# Substitutions in a minibinder directed at a HigA family antidote protein

The target was a HigA family addiction module antidote protein from Gammaproteobacteria: MTMINPPHPGGLIAEYLEDYGVSLRALARDLDVSPSALSKVATGKTAISPDMALRLEAGLGIAARLWLAMQAAYDLSRARAVLDLSRVVPSPHTHNALTH

The starting minibinder had the sequence: MKSKLKELREMLLNGASPEDIYKLYKEIDEKGVPDHELLKVLILVLAAVKDDPEKKERVRDIVVEILKKFGEDDFLHDFLVVYEFFQ

Predicted starting complex, target first:
Amino acid sequence: MTMINPPHPGGLIAEYLEDYGVSLRALARDLDVSPSALSKVATGKTAISPDMALRLEAGLGIAARLWLAMQAAYDLSRARAVLDLSRVVPSPHTHNALTH
Amino acid sequence: MKSKLKELREMLLNGASPEDIYKLYKEIDEKGVPDHELLKVLILVLAAVKDDPEKKERVRDIVVEILKKFGEDDFLHDFLVVYEFFQ
Repeated sequence: MTMINPPHPGGLIAEYLEDYGVSLRALARDLDVSPSALSKVATGKTAISPDMALRLEAGLGIAARLWLAMQAAYDLSRARAVLDLSRVVPSPHTHNALTH
Repeated sequence: MKSKLKELREMLLNGASPEDIYKLYKEIDEKGVPDHELLKVLILVLAAVKDDPEKKERVRDIVVEILKKFGEDDFLHDFLVVYEFFQ
């Protein structure tokens, strides 16, 4: 279910622009967003919102749920690398080590 | 490097032989291209053929075969996760 090495989802936008020779401004126009908003998503300064994911689906034909799944997987991968979870107390009611 | 990734995309889209695609993948892999960079190219390939079930299945089968031959278990996992979004 979860990707092991998720790509940066904004990087997929950048890959599209390069592969098809499409300018950022042209894509922003086609998606009905400002070039600034698209640039922030493409460079990773802003996470892909559900609104943007639906626009990318309509425009690029790549499912919104894939965009959001990549964003979530990427964010979790980065968070796992830096978070210290040793002080978190597992719930005795719902946490089962055998099901992890 | 970018020209090789573009060539790979074109080969997958245009029905090049599995052997030719394998040779190009081997060259890309020897250059040290990260799996996540190549996965983005494969997503764009799947998007381009998403409405053609036969081409989509052919792309899947070729990529799976190559990744198995290279022992790319993590990459294969991630590709199949992505592929499910195109069903």

All structures and changes in binding described here were predicted by computation, and none was checked experimentally.

## p.Glu37Phe, p.Ile43Val, p.Leu44Phe and p.Val82Ala

Together, these binder substitutions were predicted to impair binding severely, leaving the starting design as the incumbent, or best design so far. In helix 3, Phe37 replaced a like-charge pairing with target Glu15 by packing. Val43 and Phe44 both reached target Ile62, but Phe44 lost the leucine's contacts with target Glu15 and Asp19. In helix 5, Ala82 only grazed target Met3 and Leu66. Resizing these hydrophobic side chains may have spoiled their fit.

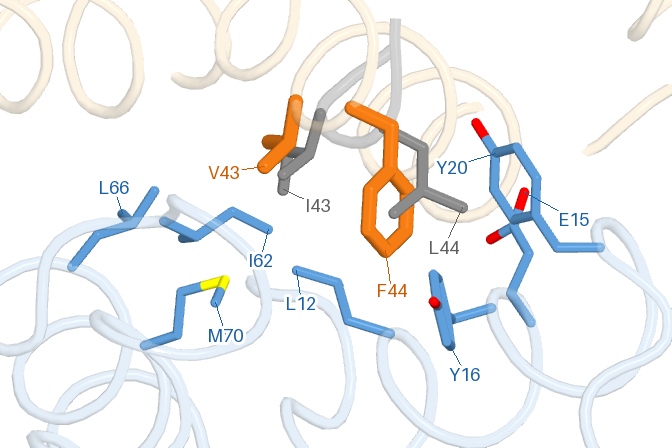
Binder p.Leu44Phe and p.Ile43Val near target Leu12, Tyr16 and Ile62, with old side chains gray, new ones orange and target residues blue. Here and below, any dashes link polar atoms that lie close in one sampled model; the text follows the consensus of the predictions, so the two can differ.

## p.Lys2Leu, p.Glu37Asp, p.Ala47Ser and p.Phe85Lys

This variant was computed to be highly unfavorable relative to the incumbent. Leu2, in helix 1, could not maintain the lysine's salt bridges to target Glu15 and Glu18, and Asp37 made no stable contact. Lys85 stayed against target Arg65 and Leu66 but lost Ala69. New hydrogen bonds, including one from Ser47 to the backbone of target Leu60, apparently did not compensate.

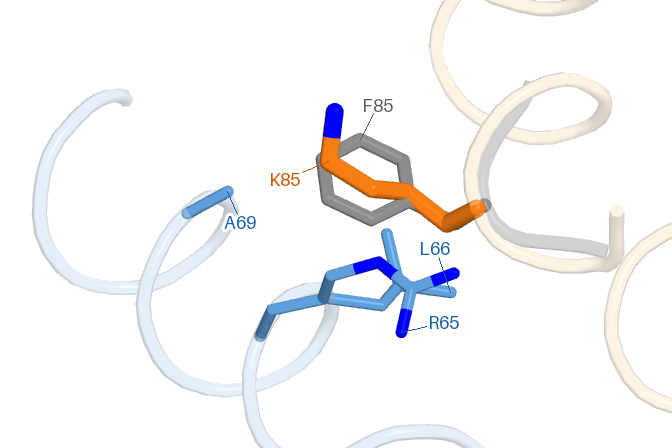
Binder p.Phe85Lys beside target Arg65, Leu66 and Ala69.

## p.Lys6Arg, p.Ile43Gln and p.Phe85Tyr

A large impairment of binding was predicted for this combination. No reliable complex was obtained, so the new contacts were unknown. In the incumbent, Lys6 had only brushed target Asp19, whereas Ile43 had rested on target Leu12 and Phe85 on target Arg65, Leu66 and Ala69. Burying an amide or hydroxyl at these largely nonpolar sites may have been costly.

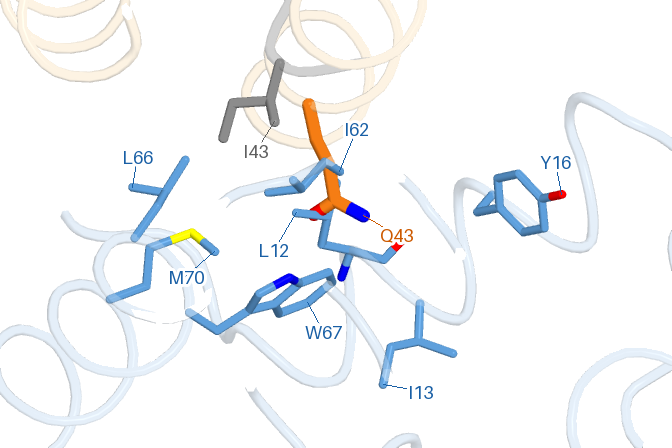
Binder p.Ile43Gln, superimposed on the incumbent's pose, near target Leu12, Ile62 and Leu66.

## p.Lys40Phe, p.Phe70Glu and p.His77Asn

These substitutions were predicted to improve binding, and all three were carried forward in a new incumbent. Phe40 kept the lysine's packing against target Pro7, Gly11 and Leu12 and added Glu15. Because glycine has no side chain, that patch plausibly offered room for a flat ring.

Position 70, in helix 4, remained without stable target contact, and Asn77 preserved the histidine's hydrogen bond to the backbone of target Thr2 and its packing on Ile4. Elsewhere, binder Arg9 gained a hydrogen bond to target Tyr20, while binder Lys6 and Val41 settled against target Asp19 and Glu15, respectively. No substitution was tested alone, so the credit belonged to the set.

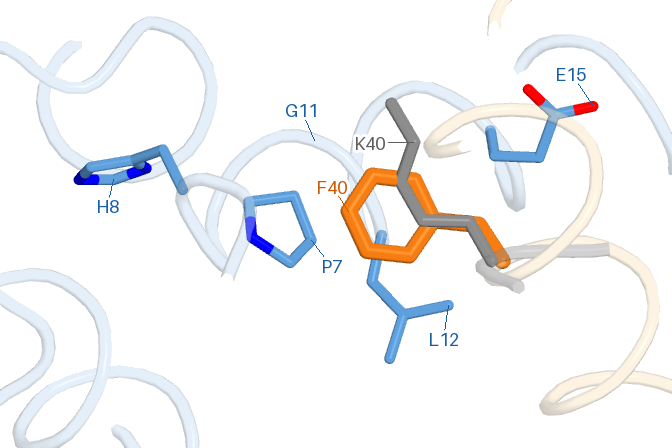
Binder p.Lys40Phe with target Pro7, Gly11, Leu12 and Glu15.

## p.Glu37Phe, p.Leu39His and p.Val41Asn

Against the new incumbent, these helix 3 substitutions were computed to be strongly unfavorable. Phe37 packed against target Glu15, and Asn41 exchanged packing on that glutamate for a hydrogen bond. However, His39 lost target Pro7, and binder Lys6, Arg9 and Leu44 lost packing around target Asp19 and Tyr20, suggesting a wider loosening of the interface.

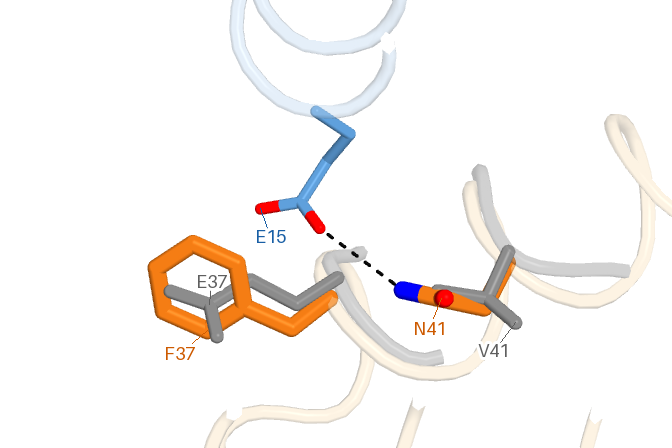
Binder p.Val41Asn and p.Glu37Phe beside target Glu15.

## p.Lys6Arg, p.His36Gln, p.Leu39Phe and p.Phe40Asn

The variant was predicted to impair binding and was not retained. Arg6 formed a salt bridge with target Asp19, Gln36 kept target Pro7, and Phe39 added target Met3. Asn40 hydrogen-bonded to the backbone of target Gly11 but gave up the ring's packing there and on Pro7. That lost coverage may have outweighed the gains.

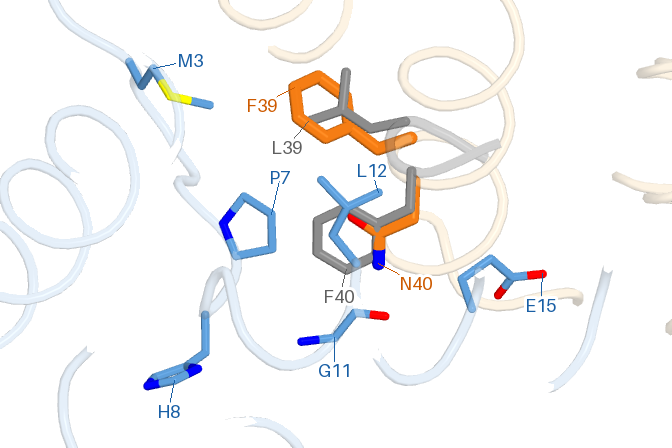
Binder p.Phe40Asn and p.Leu39Phe near target Met3, Pro7 and Gly11.

## p.Lys2Gln, p.Leu42Ile and p.Asp78Asn

These changes were computed to be roughly neutral, and the incumbent stood. Gln2 still lay against target Glu18 but lacked the lysine's salt bridges, which therefore seemed dispensable. Position 42 stayed out of the interface. Asn78 retained packing on target Met3 and Ile4 and the hydrogen bond to the Ile4 backbone, while losing that to target Asn5.

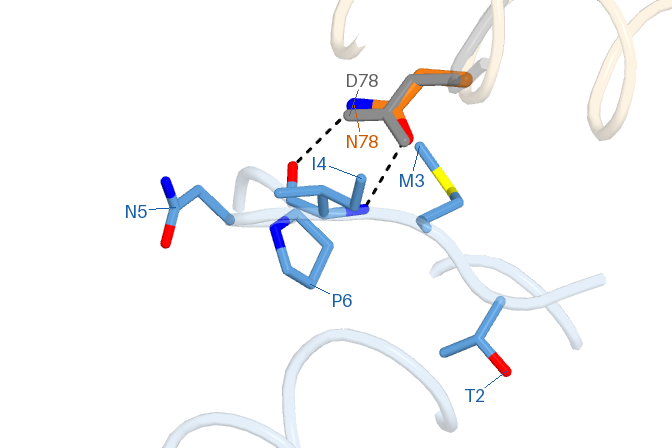
Binder p.Asp78Asn alongside target Met3, Ile4 and Asn5.

## p.Arg9Ser, p.Asn77Arg, p.Glu84Lys and p.Phe86Lys

This set was predicted to impair binding greatly, and the binder could not be placed with confidence. Ser9 was presumably too short to replace the arginine at target Asp19 and Tyr20, and Lys86 put a charge where a ring had met target Leu66. Arg77 enlarged a residue bonded to the backbone of target Thr2, whereas the replaced Glu84 had scarcely reached target Arg65.

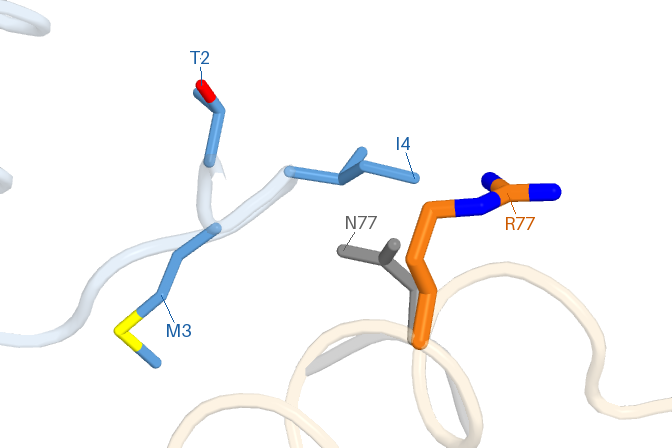
Binder p.Asn77Arg, overlaid on the incumbent's pose, with target Thr2, Met3 and Ile4.

## p.Phe40Leu, p.Leu44Glu and p.Val82Ala

The computed effect was very unfavorable, with no dependable binding geometry. Leu40 and Ala82 shrank side chains that had covered the target's Gly11 patch and Leu66, respectively. Leu44 had lain against target Leu12, Glu15, Tyr16 and Asp19, so a glutamate there would probably have sacrificed hydrophobic packing and faced repulsion from the acids.

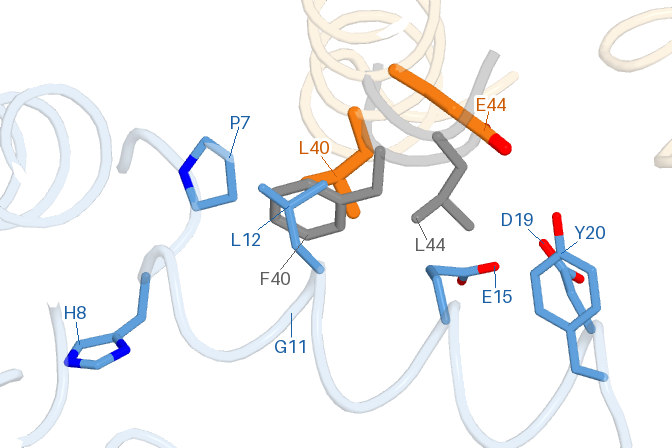
Binder p.Phe40Leu and p.Leu44Glu with target Gly11, Leu12, Glu15 and Asp19.

## p.Lys2Met, p.Leu44Glu and p.Ala47Asp

Binding was predicted to be severely impaired, and the arrangement of the complex was again uncertain. Glu44 recurred, now with a second carboxylate where Ala47 had touched the hydrophobic target Ile62. These acids seemed likelier causes than Met2, since an earlier variant had tolerated losing the salt bridges of binder Lys2.

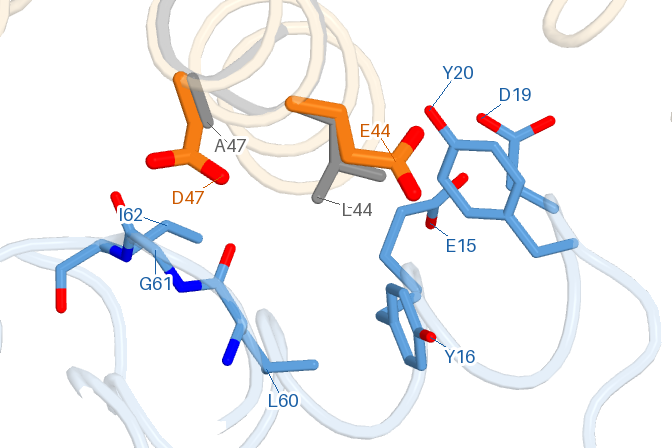
Binder p.Leu44Glu and p.Ala47Asp, placed on the incumbent's pose, near target Tyr16, Asp19 and Ile62.

## p.Val41Leu, p.Asn77Gly, p.Val81Glu and p.Phe85Met

This combination was computed to be unfavorable. Leu41 and Gly77 made no lasting target contact. Glu81 traded packing on target Met1 and Met3 for a hydrogen bond to the Met1 backbone, and Met85 lost target Ala69. Thinner packing along helix 5 was a plausible cause, and glycine may also have destabilized that helix.

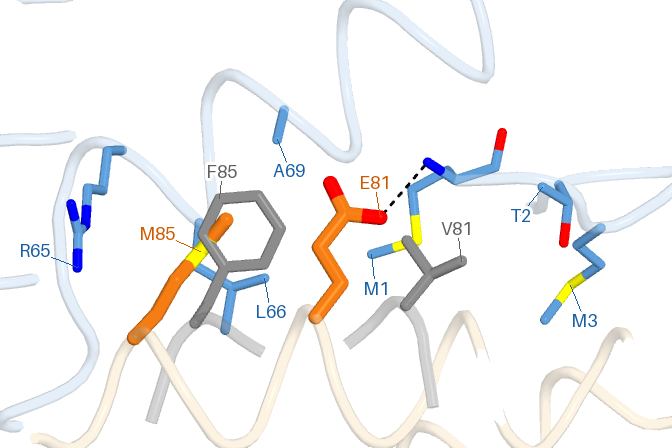
Binder p.Phe85Met and p.Val81Glu with target Met1, Met3, Leu66 and Ala69.

## p.Leu5Tyr, p.Glu37Lys, p.Leu39Lys and p.Asp78Ala

Jointly, these substitutions were predicted to impair binding sharply. Lys37 converted a like-charge pairing into salt bridges with target Glu15 and Glu18, but Tyr5, Lys39 and Ala78 had no stable target partners. Packing by position 39 on target Pro7 disappeared, as did the hydrogen bonds from binder positions 77 and 78 to the target's N-terminal backbone. Better charge matching apparently could not offset these losses.

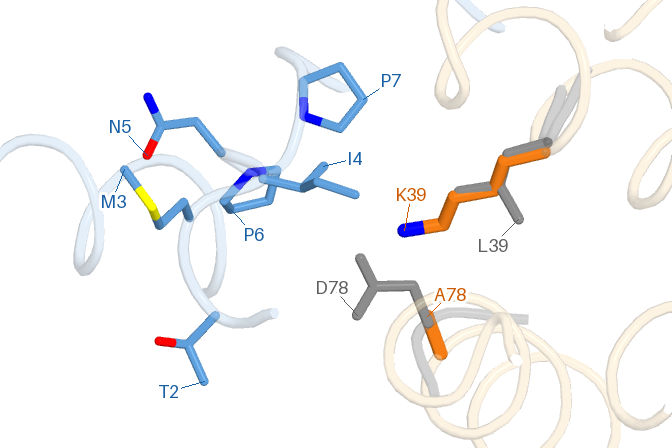
Binder p.Asp78Ala and p.Leu39Lys beside the target segment from Thr2 to Pro7.

## p.Arg9Lys, p.Asp78Met and p.Val82Tyr

The result was computed to be unfavorable, so the incumbent remained. Lys9 kept the salt bridge to target Asp19 but lost Tyr20, while Tyr82 extended from target Leu66 to Met70. Met78 packed against target Ile4 and Pro6 without the aspartate's hydrogen bonds, and binder Asn77 released target Thr2. This again suggested that polar contacts with the target backbone mattered.

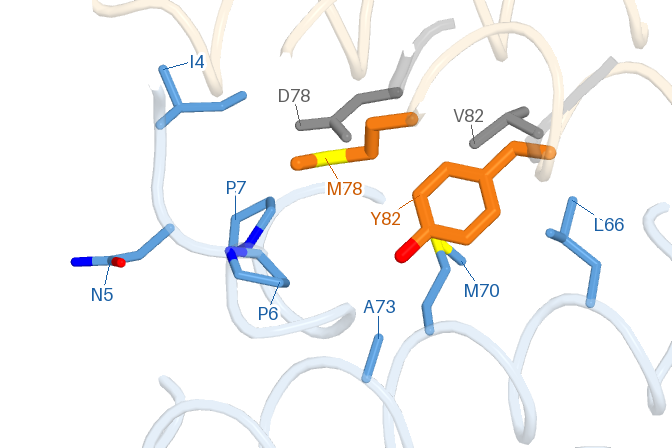
Binder p.Asp78Met and p.Val82Tyr near target Ile4, Pro6, Leu66 and Met70.

## p.Arg9Met, p.Val41Ile, p.Glu84Tyr and p.Phe86Leu

This variant was predicted to impair binding heavily and yielded no trustworthy complex. Met9 could not have reproduced the arginine's polar bonds to target Asp19 and Tyr20, and Leu86 removed the ring beside target Leu66. Without modelled contacts, the roles of Ile41 and the peripheral Tyr84 remained unresolved.

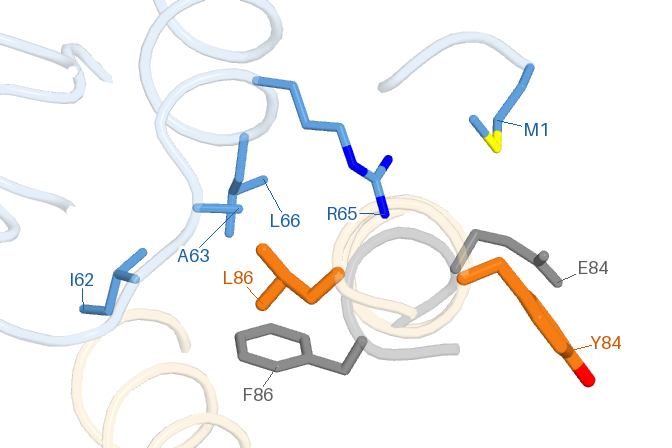
Binder p.Phe86Leu and p.Glu84Tyr, superimposed on the incumbent's pose, near target Arg65 and Leu66.

## p.Glu37Lys, p.Val41Ile, p.Asp78Asn and p.Val81Ile

This variant was computed to be favorable and became the incumbent with all four substitutions. Lys37 replaced an acid near target Glu15 and formed salt bridges to both Glu15 and Glu18. The isoleucines, each a carbon larger than valine, kept the existing contacts and reached further, Ile41 to target Asp19 and Ile81 to target Thr2. Asn78 made fewer contacts than the aspartate but retained target Met3 and the hydrogen bond to the Ile4 backbone. Binder Leu39 and Leu44 lost packing on target Pro7 and Asp19, respectively.

Lys37, Ile41 and Asn78 had each appeared in neutral or unfavorable variants, illustrating how little a combined outcome could reveal about one member.

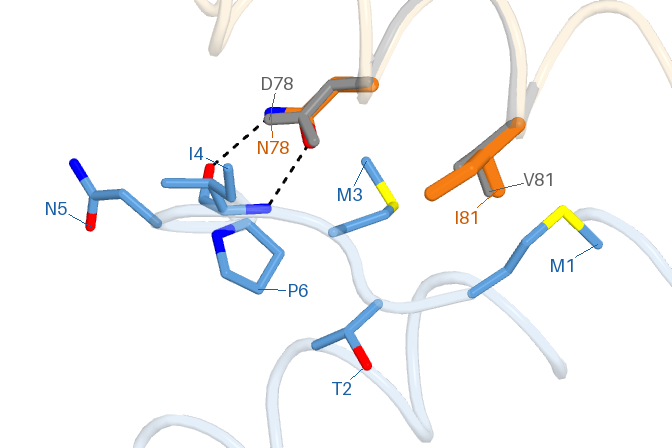
Binder p.Asp78Asn and p.Val81Ile alongside the target segment from Met1 to Pro6.

## p.Arg9Tyr, p.Phe40Asn and p.Leu44Lys

Relative to the updated incumbent, a major impairment of binding was predicted. Tyr9 lost target Asp19 and Tyr20, and Asn40 hydrogen-bonded to target Glu15 but uncovered Pro7 and Gly11. Lys44 formed salt bridges with target Glu15 and Asp19 while losing Tyr16, and binder Lys37 lost its bridge to target Glu18. The new polar bonds seemed a poor exchange for the packing they displaced.

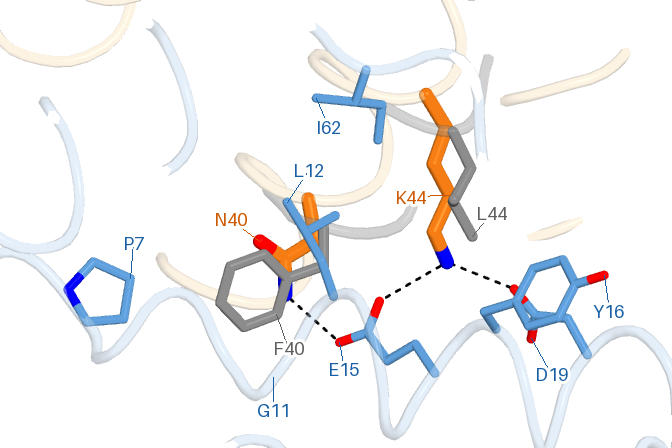
Binder p.Leu44Lys and p.Phe40Asn with target Leu12, Glu15, Tyr16 and Asp19.

## p.Lys2Asn, p.Phe40Ala, p.Asp74Glu and p.Asn78Gln

These substitutions were computed to be strongly unfavorable. Asn2 hardly reached target Glu18, whereas Glu74 preserved packing on target Ile4. Ala40 no longer covered target Pro7 and Gly11. Gln78 lost the hydrogen bond to the backbone of target Ile4, and binder Asn77 lost its bond to target Thr2, suggesting that side-chain length mattered at position 78 even with the amide conserved.

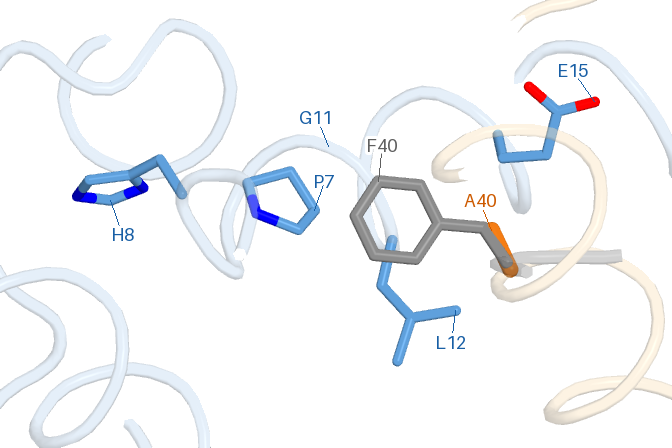
Binder p.Phe40Ala beside target Pro7, Gly11, Leu12 and Glu15.

## p.Arg9Leu, p.Ile41Tyr and p.Phe85Ile

The combination was predicted to impair binding greatly. Leu9 disengaged from target Asp19 and Tyr20, and the bulkier Tyr41 kept target Asp19 but lost Glu15. Ile85 held target Arg65 and Leu66 yet missed Ala69, as lysine and methionine had. Hydrophobicity alone apparently did not replace the ring's reach.

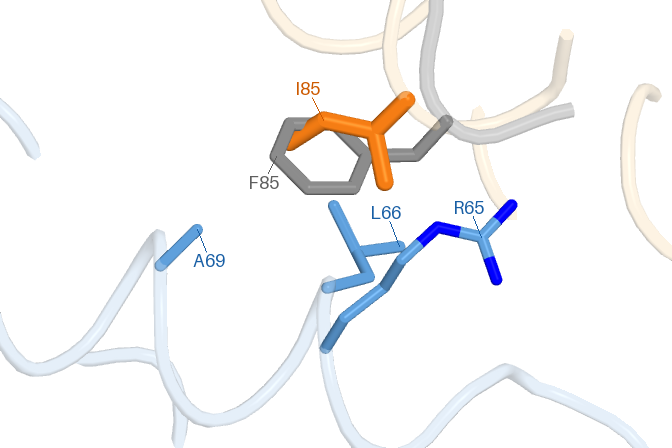
Binder p.Phe85Ile with target Arg65, Leu66 and Ala69.

## The final design and the target's preferences

The best design carried p.Glu37Lys, p.Lys40Phe, p.Val41Ile, p.Phe70Glu, p.His77Asn, p.Asp78Asn and p.Val81Ile. Together they were predicted to improve binding over the start, with a confidently modelled interface.

Its sequence was: MKSKLKELREMLLNGASPEDIYKLYKEIDEKGVPDHKLLFILILVLAAVKDDPEKKERVRDIVVEILKKEGEDDFLNNFLIVYEFFQ

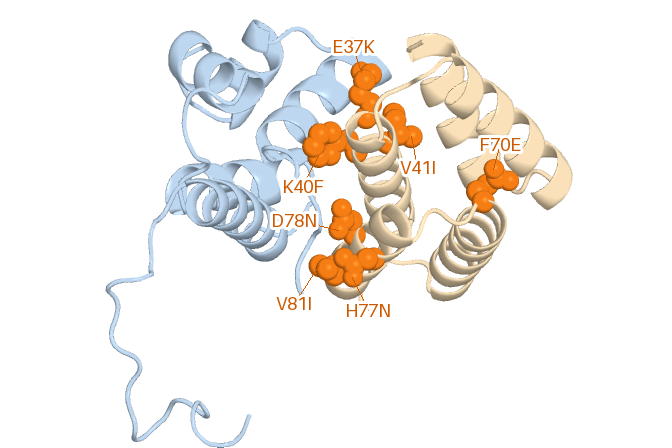
The final complex, with the target pale blue, the binder pale orange and side chains differing from the start shown as orange spheres.

Although individual preferences could only be inferred from combinations, the predictions favored a nonpolar face on binder helix 3. It comprised Phe40 over target Pro7 and Gly11, Ile43 and Leu44 on target Leu12, and the small Ala47 against target Ile62. Beside this face, they favored Lys37 and Ile41 at the target's acidic Glu15, Glu18 and Asp19, with binder Arg9 engaging target Asp19 and Tyr20. On helix 5, they favored short polar residues at positions 77 and 78 to bond with the target's N-terminal backbone, Ile81 against target Met1 and Met3, and Val82, Phe85 and Phe86 around target Leu66.

The predictions disfavored every variant that replaced binder Arg9, Phe40, Leu44 or Phe85, put polar or charged groups at positions 43, 47 or 86, or left position 78 without a hydrogen bond to the target backbone. Added salt bridges were favored only where the central packing and that backbone bonding survived.